# Fitting an antibody to the acidic loops of a PhiH1 repressor-like protein

How does an antibody grip a surface rich in negative charge? Carboxylates and exposed backbone are comfortable in water, so a binder that covers them must make up for the water it displaces. The site on this PhiH1 repressor-like protein from Halobacteria poses that problem: it consists mostly of loops, with acidic residues scattered among polar and nonpolar ones.

The target, possibly one domain of the full protein: MDESTTDASDEPAAETESENEAEQETDAEWMDPADKPILEFLQSEDAFEPSQLDEAGLCPGNFGAYRCRELTKYGLLNNPMTGVYEVSERGEQYLDGELDPSELEPDE

The starting antibody Fv: VH: QVQLVQSGAEVKKPGASVKVSCKASGYTFTNHYIHWVRQAPGQGLEWMGYINPKSGKAKYNEKFRGKATMTSDTSASTAYMELSSLRSDDTAVYYCARQDKDEEVLLYWGQGTTVTVSS VL: DIVMTQSPSTLSASVGDRVTITCKASQDISTYLAWYQQKPGKAPKLLISDASKLASGVPSRFSGSGSGTEFTLTISSLQPDDFATYFCQQGSKYPMTFGQGTKLEIK

A model of the two together, with the target as the first chain:
């Protein structure tokens, strides 16, 4: 009646999809695994500064500041004032899955 | 030809609220941050905060958190600042100013809105 | 907050004079300093950004210099249009802060 092969293939396929996404630590070679969590944190209305990342336990303040500068160079953050960051329009598109960050080039 | 035109002078009583408008023209409104700066009579300039018109996100000088609320209306190319629970020491000229895109400087300014709070 | 202190508070000078206004920051602000001119009843006007970069349309008799904690605005030969109040502004650290102003008056 039932074929064991059909049942086995359904379950592995679903898990394989999840595992493939997990194998890529970042969505682009230039990115750090902390970058996406940093961007998501900075979407909050009161989140602007690398020290807030430290206070929230996301990453050390110096490392967060370094990543915020890199994210700005690649256009995913705006830097309206020294030490103040906001997610850019392109950063929002990235978080929404509408932009491939591997195609971005850094501004100096 | 960039212009920022603010709403007219206001006279208010303590405890009231006021909403100052800043209408922009001559550029793409959502491409530049709008800042608010106050100047009390005979005093210097004090930065109050900014709004990003593209996202609606505002950052406040902590001194004015809870006092000032900054918003924008992209369809009207207009930024707003509301001051609540007015006190006599809120008497000042309030300026809107446009940040230059890549610098921490205020390149274009509105003409100022005088808010007077008197009992 | 970074305190910006200008000197002098008032300066009297004549057309044709060379004048210098100073601005001192309470902390190192690198070159993140701007200068503004304000006439009575008018909004400030940007003169100089990044300590020394002349804004578009500003006459070349205006110049800025300095880095770190001490900065100067120089007007090489005063014109009648230059009598106004001048403010410095730091953009190095939140919140953005201004000096108390220097009023330049005709002698």
């Amino acid at each position: 009646m039932d074929e064991s092969t059909t049942d086995a293939s359904d379950e592995p396929a679903a898990e394989t999809e999840s595992e493939n996404e997990a194998e890529q630590e970042t969505d682009a070679e230039w990115m750090d695994p902390a970058d996406k969590p940093i961007l998501e944190f900075l979407q909050s209305e009161d989140a602007f500064e690398p020290s807030q990342l430290d206070e929230a336990g996301l990453c050390p303040g110096n490392f967060g500041a370094y990543r915020c500068r890199e994210l700005t160079k690649y256009g995913l953050l705006n830097n309206p004032m020294t030490g103040v960051y906001e997610v850019s329009e392109r950063g929002e598109q990235y978080l929404d899955g509408e932009l491939d960050p591997s195609e971005l080039e850094p501004d100096e | 030809q960039v212009q920022l035109v603010q709403s007219g002078a206001e006279v208010k009583k303590p405890g009231a609220s006021v909403k100052v408008s800043c209408k922009a023209s001559g550029y793409t409104f959502t491409n530049h941050y709008i800042h608010w700066v106050r100047q009390a009579p005979g005093q210097g300039l004090e930065w109050m905060g900014y709004i990003n018109p593209k996202s609606g996100k505002a950052k406040y000088n902590e001194k004015f958190r809870g006092k000032a609320t900054m918003t924008s209306d992209t369809s009207a190319s207009t930024a707003y600042m509301e001051l609540s629970s007015l006190r006599s020491d809120d008497t000042a000229v309030y300026y809107c100013a446009r940040q230059d895109k890549d610098e921490e400087v205020l390149l274009y300014w509105g003409q100022g809105t005088t808010v007077t709070v008197s009992s | 907050d970074i305190v910006m202190t200008q000197s002098p508070s008032t300066l009297s000078a004549s057309v044709g004079d060379r004048v210098t206004i100073t601005c001192k920051a309470s902390q190192d602000i690198s070159t993140y300093l701007a200068w503004y001119q304000q006439k009575p009843g008018k909004a400030p006007k940007l003169l100089i950004s990044d300590a020394s970069k002349l804004a578009s349309g500003v006459p070349s008799r205006f110049s800025g210099s300095g880095s770190g904690t001490e900065f100067t605005l120089t007007i090489s030969s005063l014109q009648p249009d230059d009598f106004a109040t001048y403010f410095c502004q730091q953009g190095s650290k939140y919140p953005m802060t201004f000096g108390q102003g220097t009023k330049l008056e005709i002698k």

Numbering runs sequentially along each chain and follows no antibody scheme. Every structure here is computed, and every verdict on binding comes from those models, with nothing measured. Each variant is compared with the reference, the best design so far.

## Heavy-chain K57→N

Is heavy-chain K57→N an upgrade over the starting reference?

Prediction: No, it's a large downgrade.

This CDR-H2 lysine hydrogen-bonds to the backbone of target L42, S44 and A47 while lying against E45, F48 and E86. Asparagine is shorter and neutral, so it probably cannot span those partners. The variant has no reliable pose in which to check this.

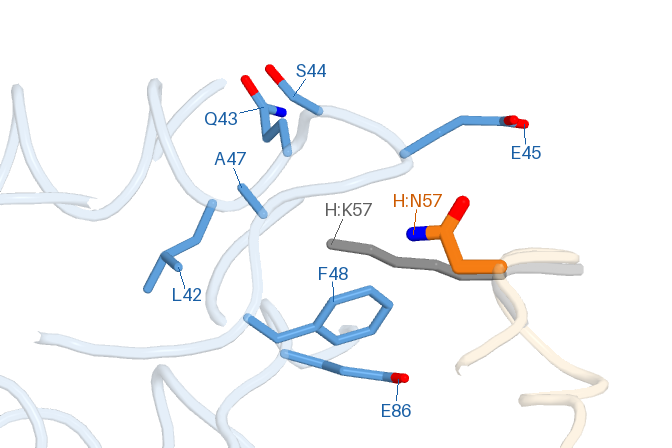
Heavy-chain K57→N laid onto the reference pose, with the old side chain gray, the new one orange and target residues, including L42, S44 and A47, blue. The close-ups each come from a single predicted structure, whose polar contacts are dashed; the description keeps to bonds found in a majority of the models.

## Light-chain Y94→R

Does light-chain Y94→R strengthen the antibody's hold on the target?

Prediction: No, binding gets much weaker.

The CDR-L3 tyrosine only grazes target E49, M81 and V84. Arginine might seem a natural partner for E49, yet the complex cannot be modelled with confidence. Perhaps a long, charged side chain is hard to accommodate beside the two nonpolar residues.

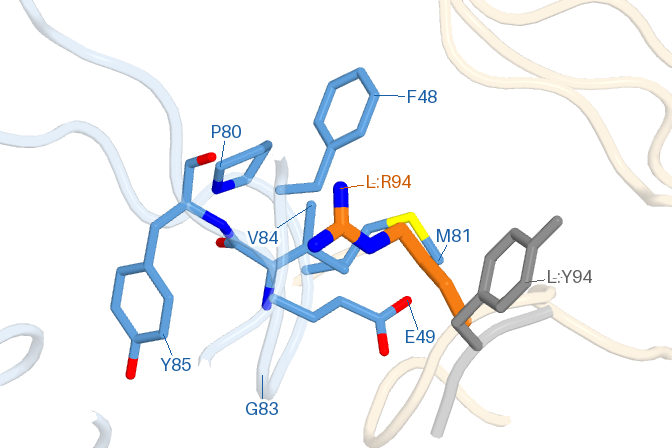
Light-chain Y94→R laid onto the reference pose, near target E49, M81 and V84.

## Heavy-chain K59→Y

Does binding get worse or better with heavy-chain K59→Y?

Prediction: Worse, most likely.

This CDR-H2 lysine does two jobs, resting against target F48 and V84 and forming a salt bridge with E49. Tyrosine could offer a packing surface but has no positive charge, which may explain the loss. Its actual placement is uncertain.

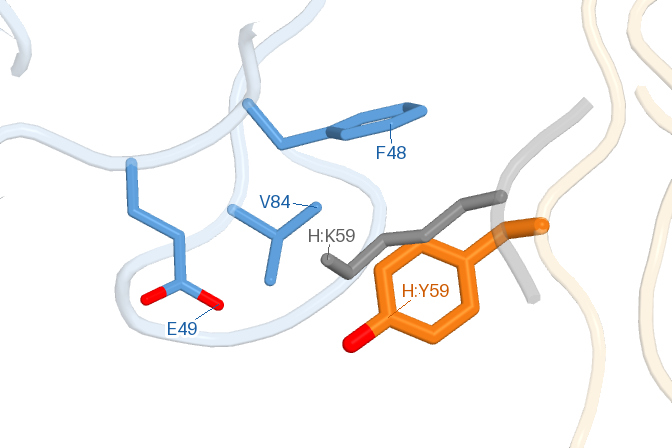
Heavy-chain K59→Y with target F48, E49 and V84.

## Heavy-chain A58→T

Is heavy-chain A58→T an upgrade for binding?

Prediction: No, it's a downgrade.

The alanine has only glancing contact with target E45 and F48, but it sits between heavy-chain K57 and K59. A branched threonine might disturb the strand that presents both lysines, although the variant gives no dependable pose to show it.

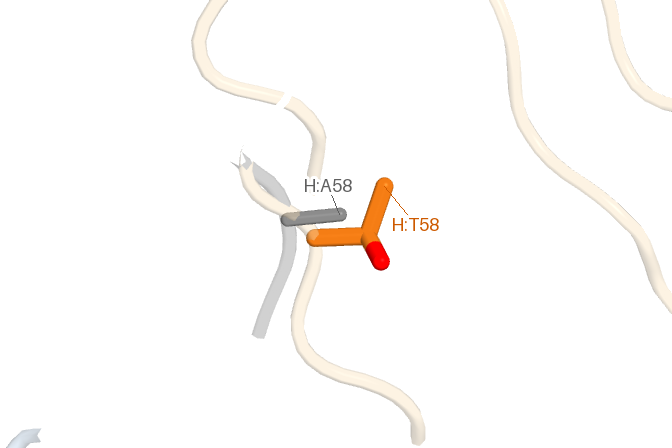
Heavy-chain A58→T, with no target residue close enough to draw.

## Heavy-chain Y33→H

Does heavy-chain Y33→H tighten the grip on the target?

Prediction: No, binding weakens sharply.

In CDR-H1, the tyrosine lies against target P80 and E86 and hydrogen-bonds to E86. Histidine keeps an aromatic ring, but its polar atoms do not extend as far. No convincing pose emerges, and lost reach is a plausible cause.

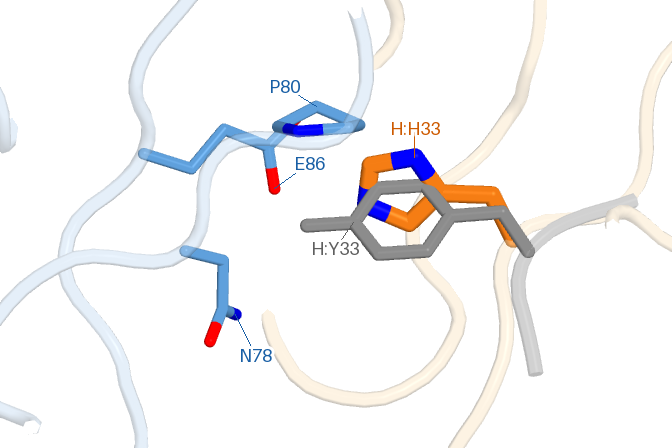
Heavy-chain Y33→H laid onto the reference pose, with target N78, P80 and E86.

## Heavy-chain A58→L

Can you tell whether binding gets worse or better with heavy-chain A58→L?

Prediction: Much worse, most likely.

Leucine could in principle turn alanine's faint contact with target F48 into hydrophobic packing. Instead, the model finds no settled arrangement. Since leucine costs more than threonine, this position appears to tolerate bulk poorly.

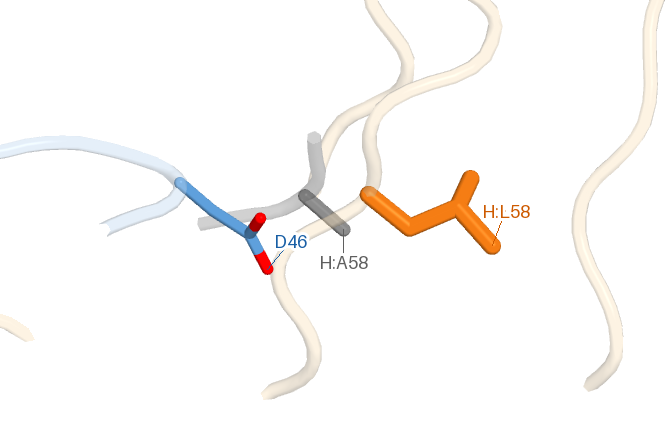
Heavy-chain A58→L with target D46.

## Heavy-chain N52→D

Is heavy-chain N52→D a step up from the reference?

Prediction: No, it's a long step down.

The CDR-H2 asparagine hydrogen-bonds to target E86. Aspartate has nearly the same shape, but replaces a hydrogen-bond donor with a negative charge beside that carboxylate. Repulsion is the likely problem, though the variant's contacts remain unresolved.

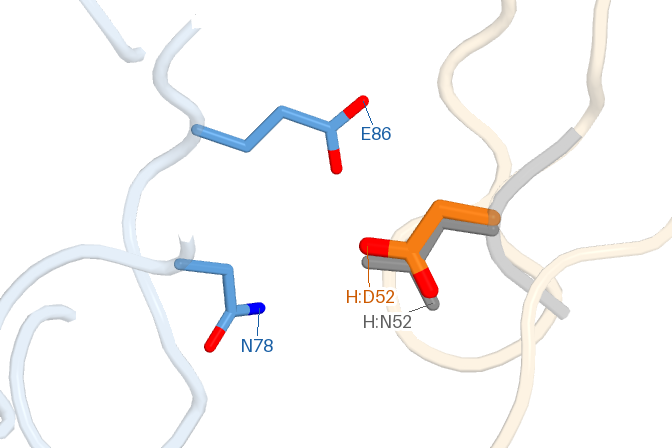
Heavy-chain N52→D laid onto the reference pose, with target N78 and E86.

## Light-chain Y94→P

Does light-chain Y94→P strengthen the antibody's hold?

Prediction: Yes, it strengthens binding greatly.

Where tyrosine merely brushes target E49, M81 and V84, proline settles against V84. Its compact ring also restricts the backbone and may steady CDR-L3. Together with the arginine result, this suggests that close nonpolar fit matters more here than length or charge. This variant becomes the reference.

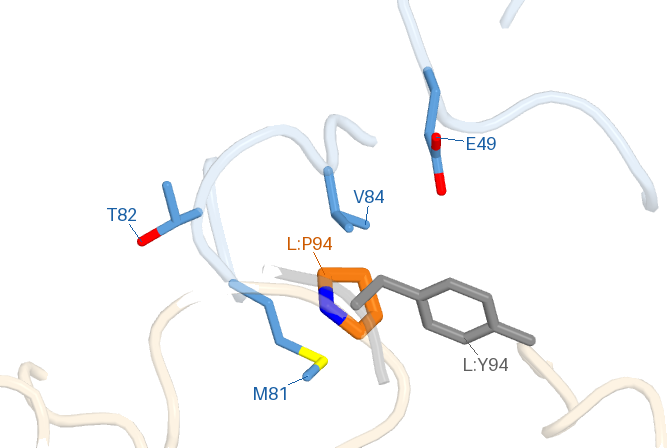
Light-chain Y94→P with target E49, M81, T82 and V84.

## Heavy-chain Y33→S

Is binding worse or better with heavy-chain Y33→S?

Prediction: Far worse, most likely.

Serine keeps a hydroxyl but lacks the ring that meets target P80 and carries that hydroxyl out to E86. As with histidine, no trustworthy pose results. The two variants suggest that the position needs both tyrosine's surface and its reach.

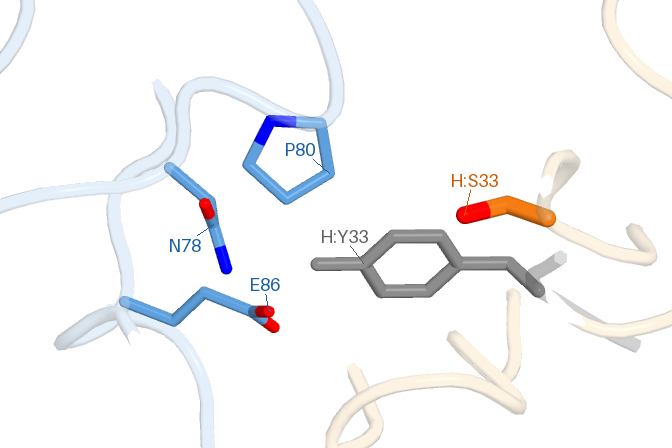
Heavy-chain Y33→S with target N78, P80 and E86.

## Heavy-chain Y50→I

Is heavy-chain Y50→I an upgrade over the reference?

Prediction: Yes, it's an upgrade.

The CDR-H2 tyrosine contacts target P80, M81 and E86, with a hydrogen bond to E86. Isoleucine keeps only the nonpolar partners, P80 and M81. Around it, heavy-chain H35 now meets M81, heavy-chain N52 presses against E86, and heavy-chain S55 gains a hydrogen bond to E86, while heavy-chain Y33 loses its packing there.

The smaller side chain may let its neighbours fit more closely, repaying the lost hydrogen bond. The reference now carries this substitution along with light-chain Y94→P.

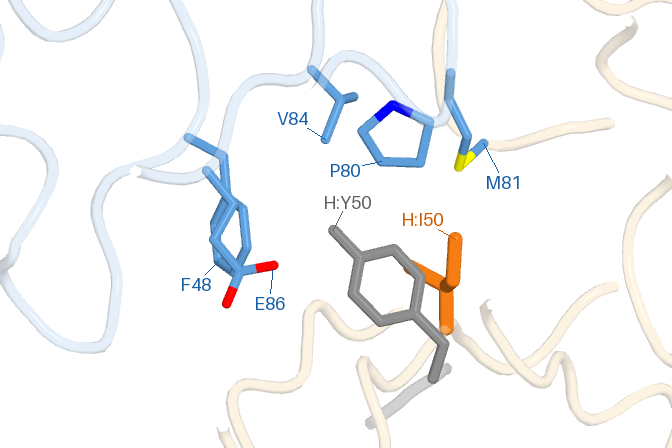
Heavy-chain Y50→I with target P80, M81 and E86.

## Heavy-chain S55→N

Does heavy-chain S55→N make the hold stronger?

Prediction: No, binding gets weaker.

Both serine and asparagine hydrogen-bond to target E86 from this CDR-H2 position, so the contacts do not explain the difference. The larger amide may simply fit the loop less comfortably.

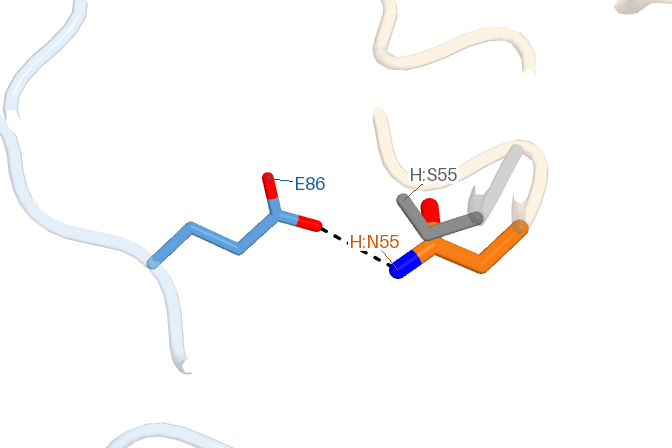
Heavy-chain S55→N with target E86.

## Heavy-chain E104→L

Which way does binding move with heavy-chain E104→L, worse or better?

Prediction: Worse, most likely.

This CDR-H3 glutamate lies against target M81 and hydrogen-bonds to the backbone of T82. Leucine keeps the packing, but its side chain cannot make the bond, and heavy-chain H35 also loses its contact with M81. Even against an acidic target, a carboxylate can apparently be useful when it has a specific partner.

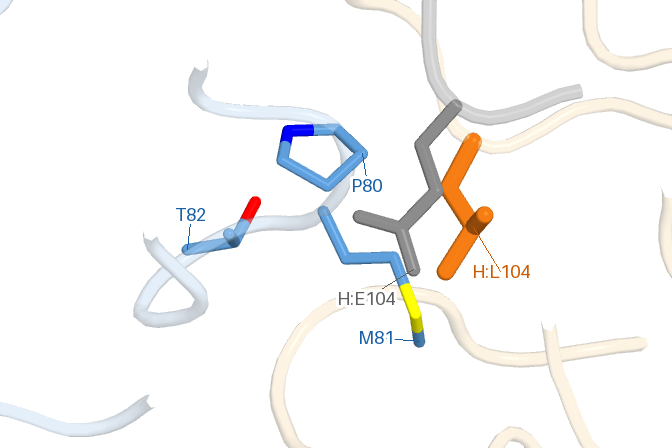
Heavy-chain E104→L with target P80, M81 and T82.

## Heavy-chain A58→L on the updated reference

Is heavy-chain A58→L an upgrade with light-chain P94 and heavy-chain I50 in place?

Prediction: No, it's again a large downgrade.

Alanine skims target E45 and F48, whereas leucine skims only F48, and light-chain P94 gains contact with target M81. These small shifts do not account for so large a loss. Strain within CDR-H2 is one possibility that fits all the variants at this position.

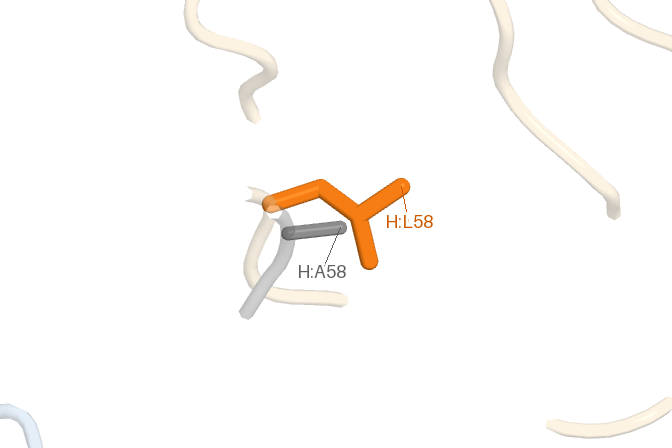
Heavy-chain A58→L, with no target residue near enough to appear.

## Heavy-chain K59→S

Does heavy-chain K59→S strengthen the grip?

Prediction: No, binding gets much weaker.

Serine touches target A47 but gives up lysine's salt bridge to E49 and its packing against F48 and V84. Heavy-chain K57 loses its bond to the target's S44 backbone and its contact with E45, and heavy-chain H35 parts from M81.

New contacts do appear: heavy-chain A58 makes a backbone hydrogen bond with target A47, and light-chain P94 meets target E49 and G83. They apparently cannot compensate. Tyrosine and serine both lack the charge, and serine's lack of bulk may add to the cost.

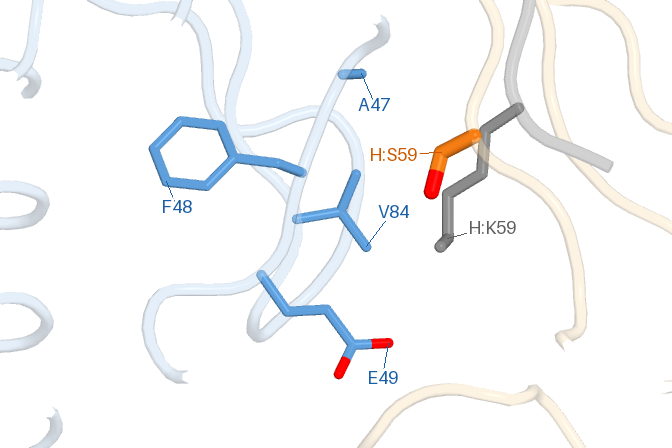
Heavy-chain K59→S with target A47, F48, E49 and V84.

## Heavy-chain K57→T

Would you expect worse or better binding with heavy-chain K57→T?

Prediction: Far worse, most likely.

Threonine, like asparagine, leaves the complex without a well-defined pose. Both can form hydrogen bonds, but presumably neither can replace a long side chain that passes target F48 and delivers a charged donor to the backbone of L42, S44 and A47.

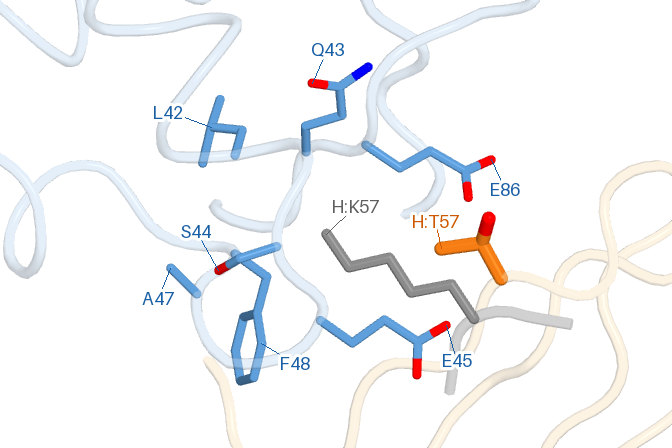
Heavy-chain K57→T with target residues including L42, S44, A47 and F48.

## What this target wants from a binder

The best design overall carries light-chain Y94→P and heavy-chain Y50→I. It is predicted to bind far better than the start, with a confidently modelled interface.

Its sequence: VH: QVQLVQSGAEVKKPGASVKVSCKASGYTFTNHYIHWVRQAPGQGLEWMGIINPKSGKAKYNEKFRGKATMTSDTSASTAYMELSSLRSDDTAVYYCARQDKDEEVLLYWGQGTTVTVSS VL: DIVMTQSPSTLSASVGDRVTITCKASQDISTYLAWYQQKPGKAPKLLISDASKLASGVPSRFSGSGSGTEFTLTISSLQPDDFATYFCQQGSKPPMTFGQGTKLEIK

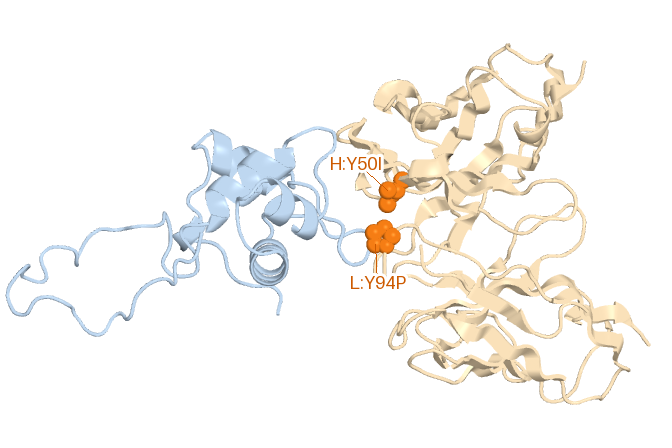
The whole final complex, with the target pale blue, the binder pale orange and the side chains from light-chain Y94→P and heavy-chain Y50→I as orange spheres.

Along the target stretch from L42 to E49, the predictions favor long, positive side chains: heavy-chain K57 for the backbone and K59 for E49, with a small alanine between them. Heavy-chain R65 and K54 add modelled salt bridges to target D46 and E89 respectively, though no variant tests them.

Around target E86, they favor neutral hydrogen-bond donors of suitable length, namely heavy-chain Y33, N52 and S55. In the final model, that tyrosine also engages target N78 and P80.

Over target P80, M81 and V84, they favor compact nonpolar residues, heavy-chain I50 and light-chain P94, alongside heavy-chain H35 and W47. Hydrogen bonds border this patch, from heavy-chain Q99 to target P80 and from heavy-chain E104 and light-chain G91 to target T82.

The predictions argue against replacing heavy-chain K57 or K59 with neutral residues, shortening heavy-chain Y33, enlarging heavy-chain S55 or A58, or removing the polar tip of heavy-chain E104. They also disfavor an acid at heavy-chain position 52 and arginine at light-chain position 94. On this acidic surface, charge appears to help only where the side chain carrying it also fits.